Mutating a minibinder against neoverrucotoxin subunit alpha-like

An exposed loop phenylalanine, flanked by a serine and an aspartate, was the most distinctive residue of the site on this neoverrucotoxin subunit alpha-like protein from Percomorphaceae fish. The site also took in neighbouring strands and loops and a long helix near the target's N-terminus.

Target sequence: MHEHELNDAVHEVLKKLDQKEERAGAARGEQQSAGQPPTQREETRGQGSPSTDQTLRDEPTGQVEEIQQGMRGLDVSAVDPLRVQRSDLMRYSCELTLDTNTMNRNLKLSDNNRKVTLVMKEEQSYPDHPERFDVCPQLLCRDGLTDRCYWEVETSGKVFISVSYRGINRKGNSHDCLLGFNDQSWSLTCSDGFYFVRHNNIVANVSSSPTSGRVAVYVDCPAGSLSFYSVSSDSLIHLYTFNTTFTQTLYPGLGFFSDGSSVSLCPL

Starting binder, 71 residues: MSEFYKKMKKILKGENPKPMLYVTFIQDAAEHRDFELMRELIIFFFRYVPPKLEKKVAKVLIEFIEEMPDN

In the starting complex, the binder's second helix lay across the target's loops, including that residue, Phe257, while its third and fourth helices met the long target helix. All structures and changes in binding described here were computed, and none was measured. Each variant was built on and compared with the template, the best design up to that point, and every mutation was in the binder.

The first variant combined phenylalanine 25 to leucine, phenylalanine 35 to histidine and glutamate 40 to asparagine, and was far inferior by the score. Phe35, on the third helix, had rested against target Leu17, Lys20, Glu21 and Ala24; histidine reached only Leu17 and Glu21. Leu25 kept target Phe257 but lost Leu178, and Asn40 gave up the hydrogen bond to target Ser258. With three contacts weakened together, no single mutation could be blamed.

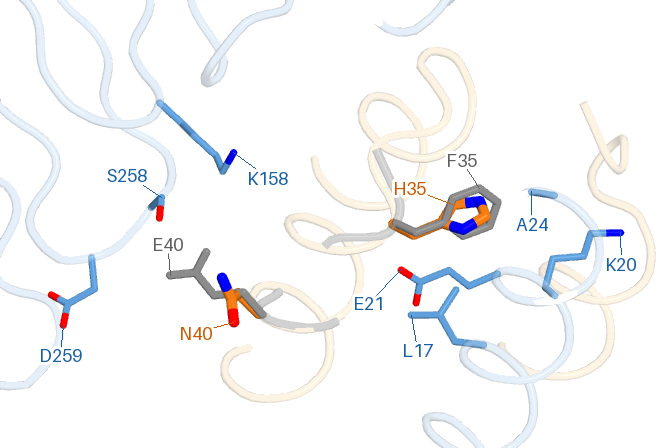
Phenylalanine 35 to histidine and glutamate 40 to asparagine near target Leu17, Glu21 and Ser258, with old side chains gray, new ones orange and target residues blue. Each close-up shows one of several predicted models, with close polar atoms joined by dashes; the text goes by what most predictions agree on, which may be fewer bonds.

Leucine 37 to isoleucine with phenylalanine 44 to arginine was expected to reduce affinity. These third-helix residues had packed on target Lys158 and Phe257, and on Met120 and Asp259, respectively, and neither replacement held a steady contact. The binder shifted, and its Lys18 lost its polar partners. Isoleucine's branching near the backbone may have fitted poorly, or arginine may have been unwelcome near target Lys121.

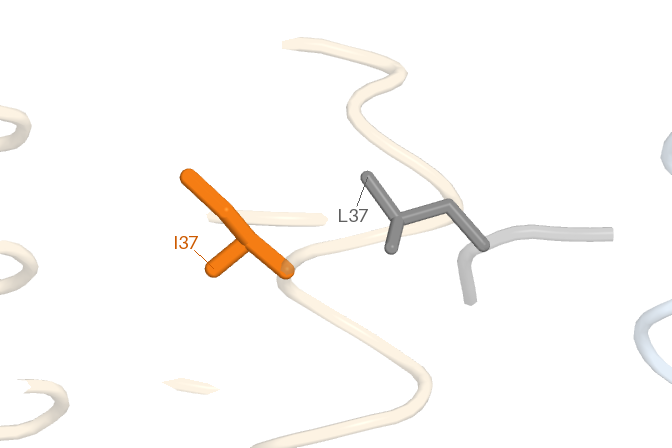
Leucine 37 to isoleucine, with the old binder laid onto the new pose.

Arginine 39 to tyrosine and methionine 68 to glutamine left the score about level. The binder traded Arg39's salt bridges to target Asp18 and Glu21 for tyrosine packing on Leu17, perhaps an even exchange. Gln68, in the binder's tail, stopped packing on target Lys20 but kept the backbone hydrogen bond. The template stayed as it was.

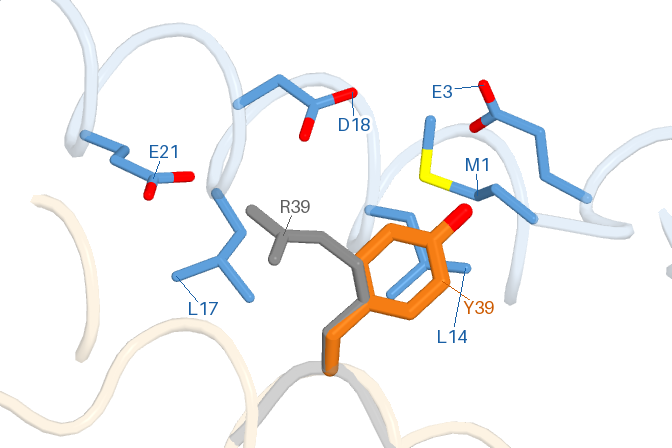
Arginine 39 to tyrosine beside target Leu14, Leu17, Asp18 and Glu21.

Little change in affinity was predicted for arginine 33 to lysine with phenylalanine 44 to glutamate. Lys33, in a binder loop, no longer sat close to the like-charged target Arg28, while Glu44 lost the ring's packing. Binder Glu40 replaced Asp34 as the salt-bridge partner of target Lys158. Either gains offset losses or the Phe44 contacts mattered little.

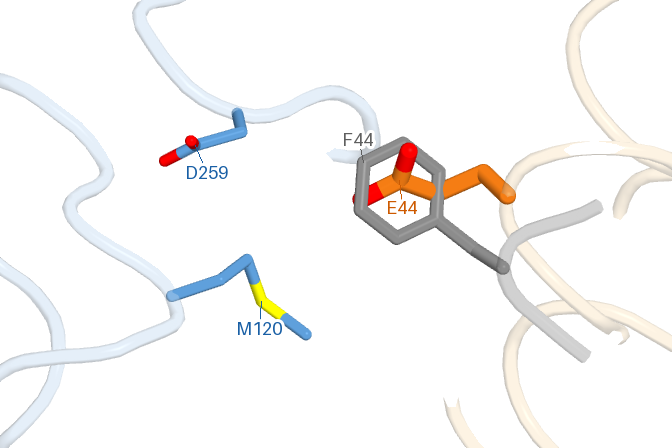
Phenylalanine 44 to glutamate near target Met120 and Asp259.

Tyrosine 22 to tryptophan, leucine 61 to alanine and methionine 68 to valine gave a variant inferior by the score. All three kept their target partners, Met120, Val13 and Lys20 respectively, but binder Leu21 lost target Val135, and the salt bridge from binder Asp34 to target Lys158 disappeared. The small alanine may have supported the fourth helix less well, though the contacts did not settle the cause.

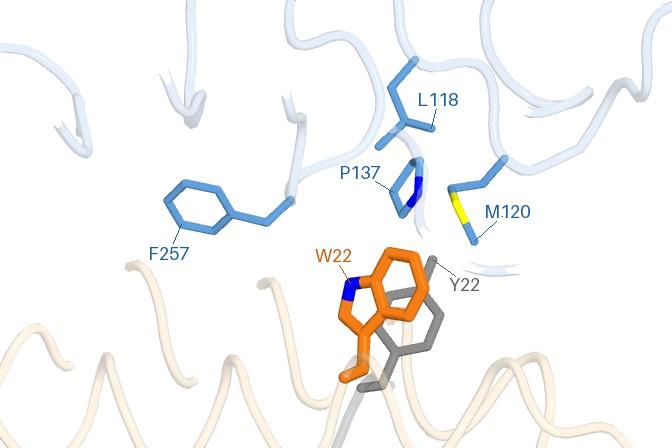
Tyrosine 22 to tryptophan among target Leu118, Met120, Pro137 and Phe257.

Methionine 8 to leucine, glutamate 15 to leucine and phenylalanine 44 to tyrosine were together about equal to the template by the score. The first two positions had no steady target contact before or after. Tyr44 packed on target Met120 and Asp259 as phenylalanine had, so the added hydroxyl seemed to be tolerated.

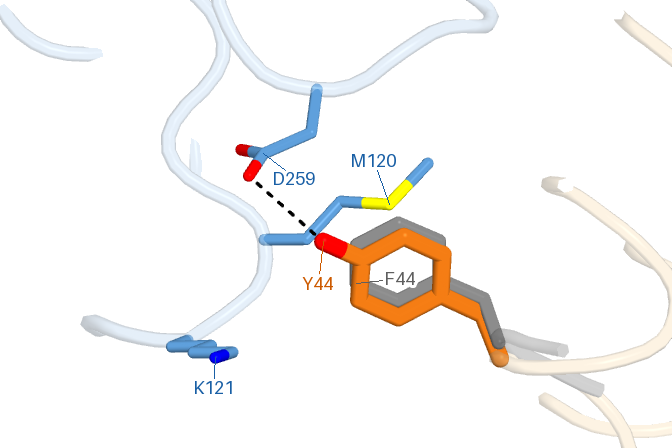
Phenylalanine 44 to tyrosine beside target Met120, Lys121 and Asp259.

Weaker binding was expected from leucine 21 to valine with tyrosine 22 to isoleucine. Leu21, on the second helix, had nestled against target Val135, Cys136, Pro137 and Asn173, and Tyr22 against Met120. Both lost their hold, and the binder adopted a different pose. Valine was probably too short for that largely nonpolar patch, and two adjacent β-branched residues may also have strained the helix.

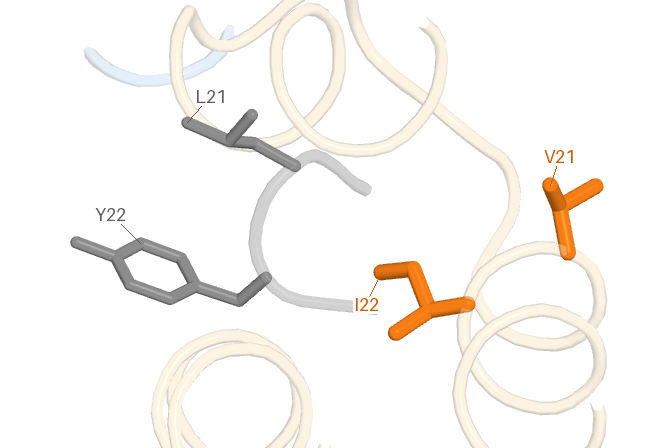
Leucine 21 to valine and tyrosine 22 to isoleucine, with the old binder superimposed on the new pose.

Tyrosine 22 to aspartate, glutamate 54 to phenylalanine and aspartate 70 to glutamate made no appreciable difference to the score. Asp22 let go of target Met120. On the fourth helix, Phe54 exchanged a hydrogen bond to target Asn7 for packing on Glu5 and Leu6. The longer Glu70 kept the tail's salt bridges to target Lys20 and Arg23 and also packed against both. Tyr22 therefore looked dispensable, at least alongside these gains.

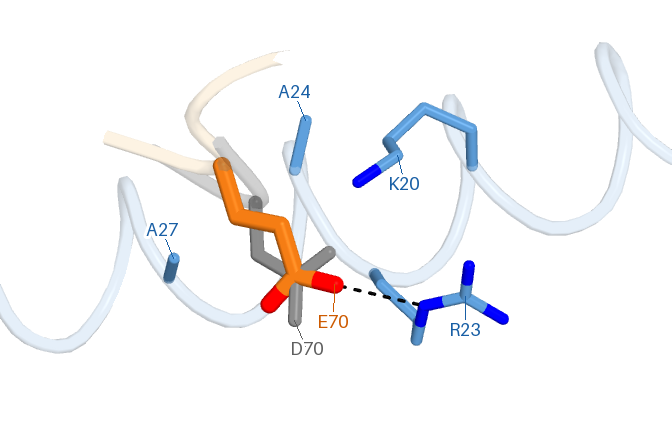
Aspartate 70 to glutamate near target Lys20, Arg23, Ala24 and Ala27.

Phenylalanine 35 to histidine, glutamate 40 to aspartate and glutamate 54 to aspartate were expected to reduce affinity. His35 fell short of target Ala24, and binder Glu66 and Met68 each lost a contact with target Lys20. Asp40 swapped the hydrogen bond to target Ser258 for a salt bridge to Lys158, while Asp54 still bonded to Asn7. The new ion pair apparently did not make up for the losses.

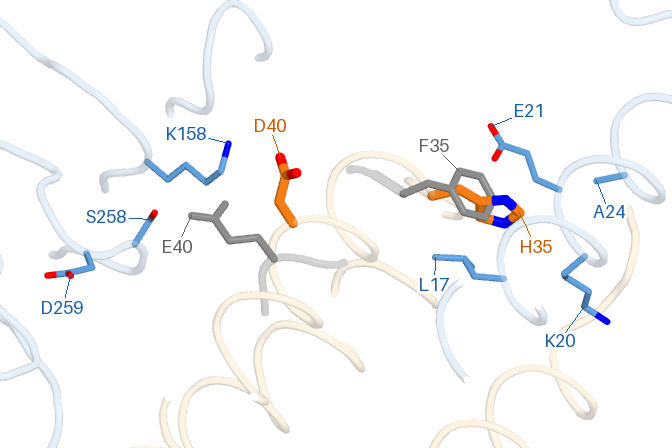
Phenylalanine 35 to histidine and glutamate 40 to aspartate, with target Leu17, Lys20, Ala24, Lys158 and Ser258.

The variant with phenylalanine 35 to isoleucine and glutamate 40 to histidine was inferior by the score. Ile35 touched only target Leu17 and Glu21, suggesting that a hydrophobic side chain could not replace the ring without matching its breadth. His40 lost the bond to target Ser258 and merely grazed Lys158, so either mutation could have been responsible.

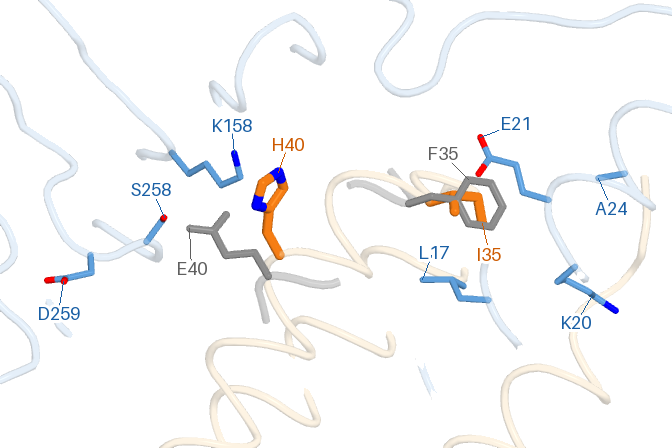
Phenylalanine 35 to isoleucine and glutamate 40 to histidine, with target Leu17, Glu21, Lys158 and Ser258.

Phenylalanine 35 to glutamine, glutamate 66 to glutamine and asparagine 71 to glutamine also lowered the expected affinity. Gln35 missed target Lys20 and Ala24, Gln66 lost the backbone hydrogen bond to Lys20, and the terminal residue remained only loosely in touch with the target. Binder Glu40 was unchanged here, which strengthened the case for Phe35 without isolating it.

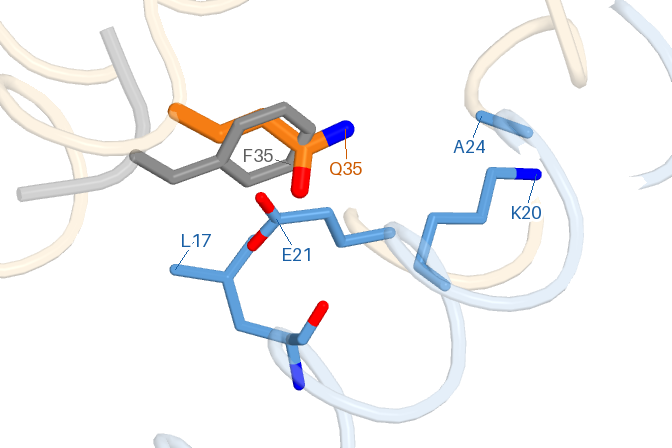
Phenylalanine 35 to glutamine against target Leu17, Lys20, Glu21 and Ala24.

Glutamine 27 to aspartate, arginine 33 to glutamine and glutamate 54 to glutamine produced a variant far superior by the score. Binder Arg33 had faced the equally positive target Arg28, and neutral glutamine turned that repulsion into a hydrogen bond. This was a plausible source of the gain, since lysine had kept the charge and formed no such bond, but it was never tested alone. Position 27 had no steady target contact either way, and Gln54 only brushed target Ala9 in place of bonding to Asn7. All three mutations entered the new template.

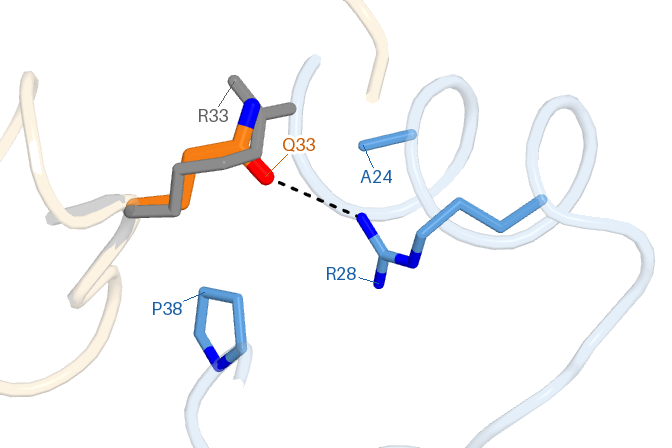
Arginine 33 to glutamine near target Ala24, Arg28 and Pro38.

Glutamate 15 to leucine with proline 19 to alanine was expected to enhance affinity further. Neither position held a steady contact with the target before or after, although binder Leu21 gained target Leu178 and binder Ala58 regained target Ala9. The effect was presumably indirect, perhaps because alanine let the second helix settle differently. Leu15 had appeared earlier in a neutral variant, but with other partners. Both mutations were carried into the template.

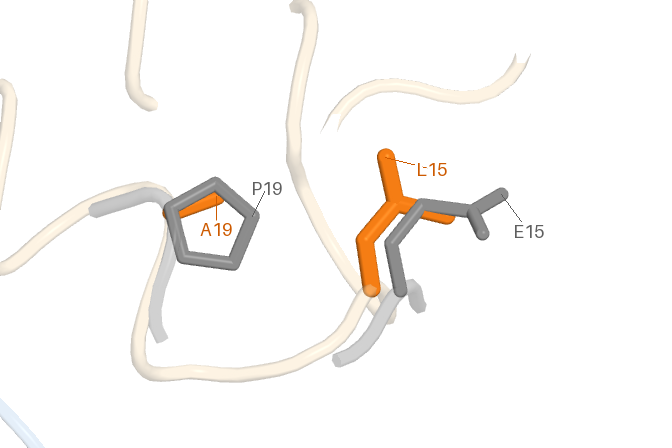
Glutamate 15 to leucine and proline 19 to alanine, with no target residue near enough to draw.

A large drop in affinity was predicted for tyrosine 22 to tryptophan, histidine 32 to methionine and isoleucine 42 to aspartate. Trp22 added target Phe257 to its Met120 contact, and Met32 packed on target Phe196 as histidine had. Ile42, on the third helix, had covered target Val13 and Leu14, whereas aspartate touched only Val13. A charge against this hydrophobic surface was the likeliest cost, although Trp22 had also featured in an earlier inferior variant.

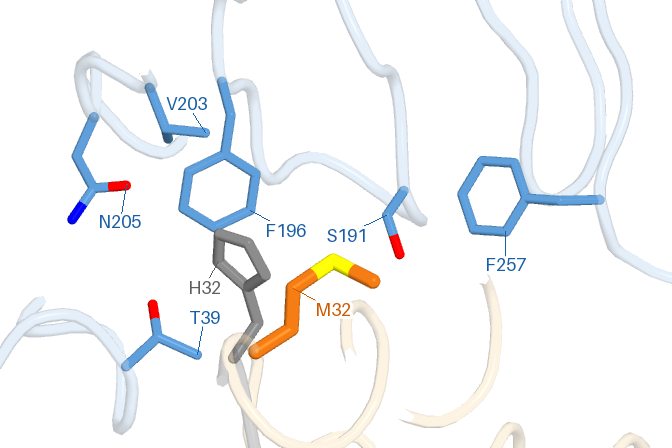
Histidine 32 to methionine near target Ser191, Phe196, Val203 and Asn205.

Lysine 18 to leucine, phenylalanine 44 to leucine and isoleucine 62 to methionine proved far inferior by the score. Binder Lys18 had hydrogen-bonded to target Asn106 and formed a salt bridge with Glu123; leucine could do neither and packed on Met120, Pro137 and Phe257 instead. The pose shifted, and binder Leu21 came away from target Val135 and Cys136. Leu44 made no steady contact, while Met62 kept isoleucine's partners. Because an earlier variant had lost the Phe44 packing without penalty, the missing lysine was the stronger suspect.

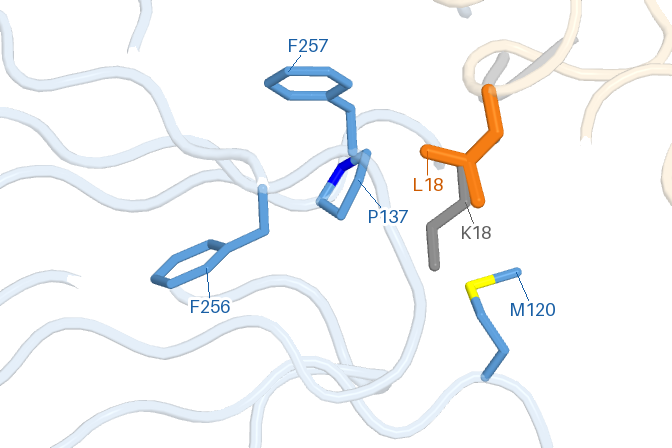
Lysine 18 to leucine near target Met120, Pro137, Phe256 and Phe257, with the old binder laid onto the new pose.

The best design overall thus carried Leu15, Ala19, Asp27, Gln33 and Gln54. It was far superior to the start by the score, and its interface was predicted with confidence.

Final binder: MSEFYKKMKKILKGLNPKAMLYVTFIDDAAEHQDFELMRELIIFFFRYVPPKLQKKVAKVLIEFIEEMPDN

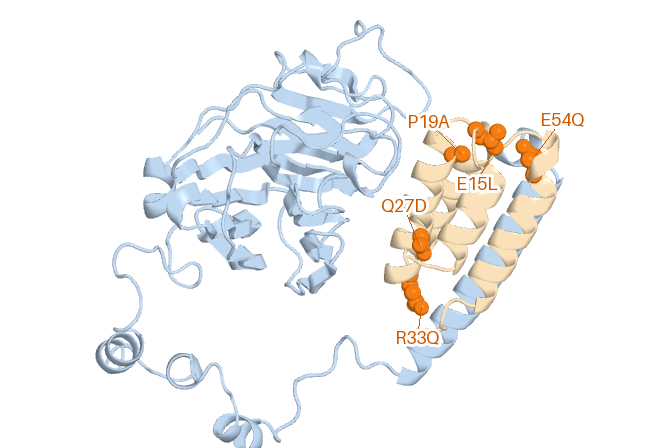
The whole final complex, with the target pale blue, the binder pale orange and side chains that differ from the start as orange spheres.

The predictions favored a hydrophobic face on the binder's third helix, with a broad aromatic ring at 35 over target Leu17 to Ala24 and a nonpolar side chain at 42 on Val13 and Leu14. Across the site, they favored binder Leu21 on target Val135 to Pro137, and binder Phe25 and Leu37 around target Phe257. The preferred polar groups were binder Lys18 for target Asn106 and Glu123, binder Glu40 for target Ser258, and a neutral hydrogen-bonding residue at 33 opposite target Arg28. Binder positions 22, 39 and 44 accepted some substitutions. Since mutations always came in groups, these preferences remained inferences, but they argued against trimming the hydrophobic anchors, burying a charge among them, or facing a target arginine with another positive charge.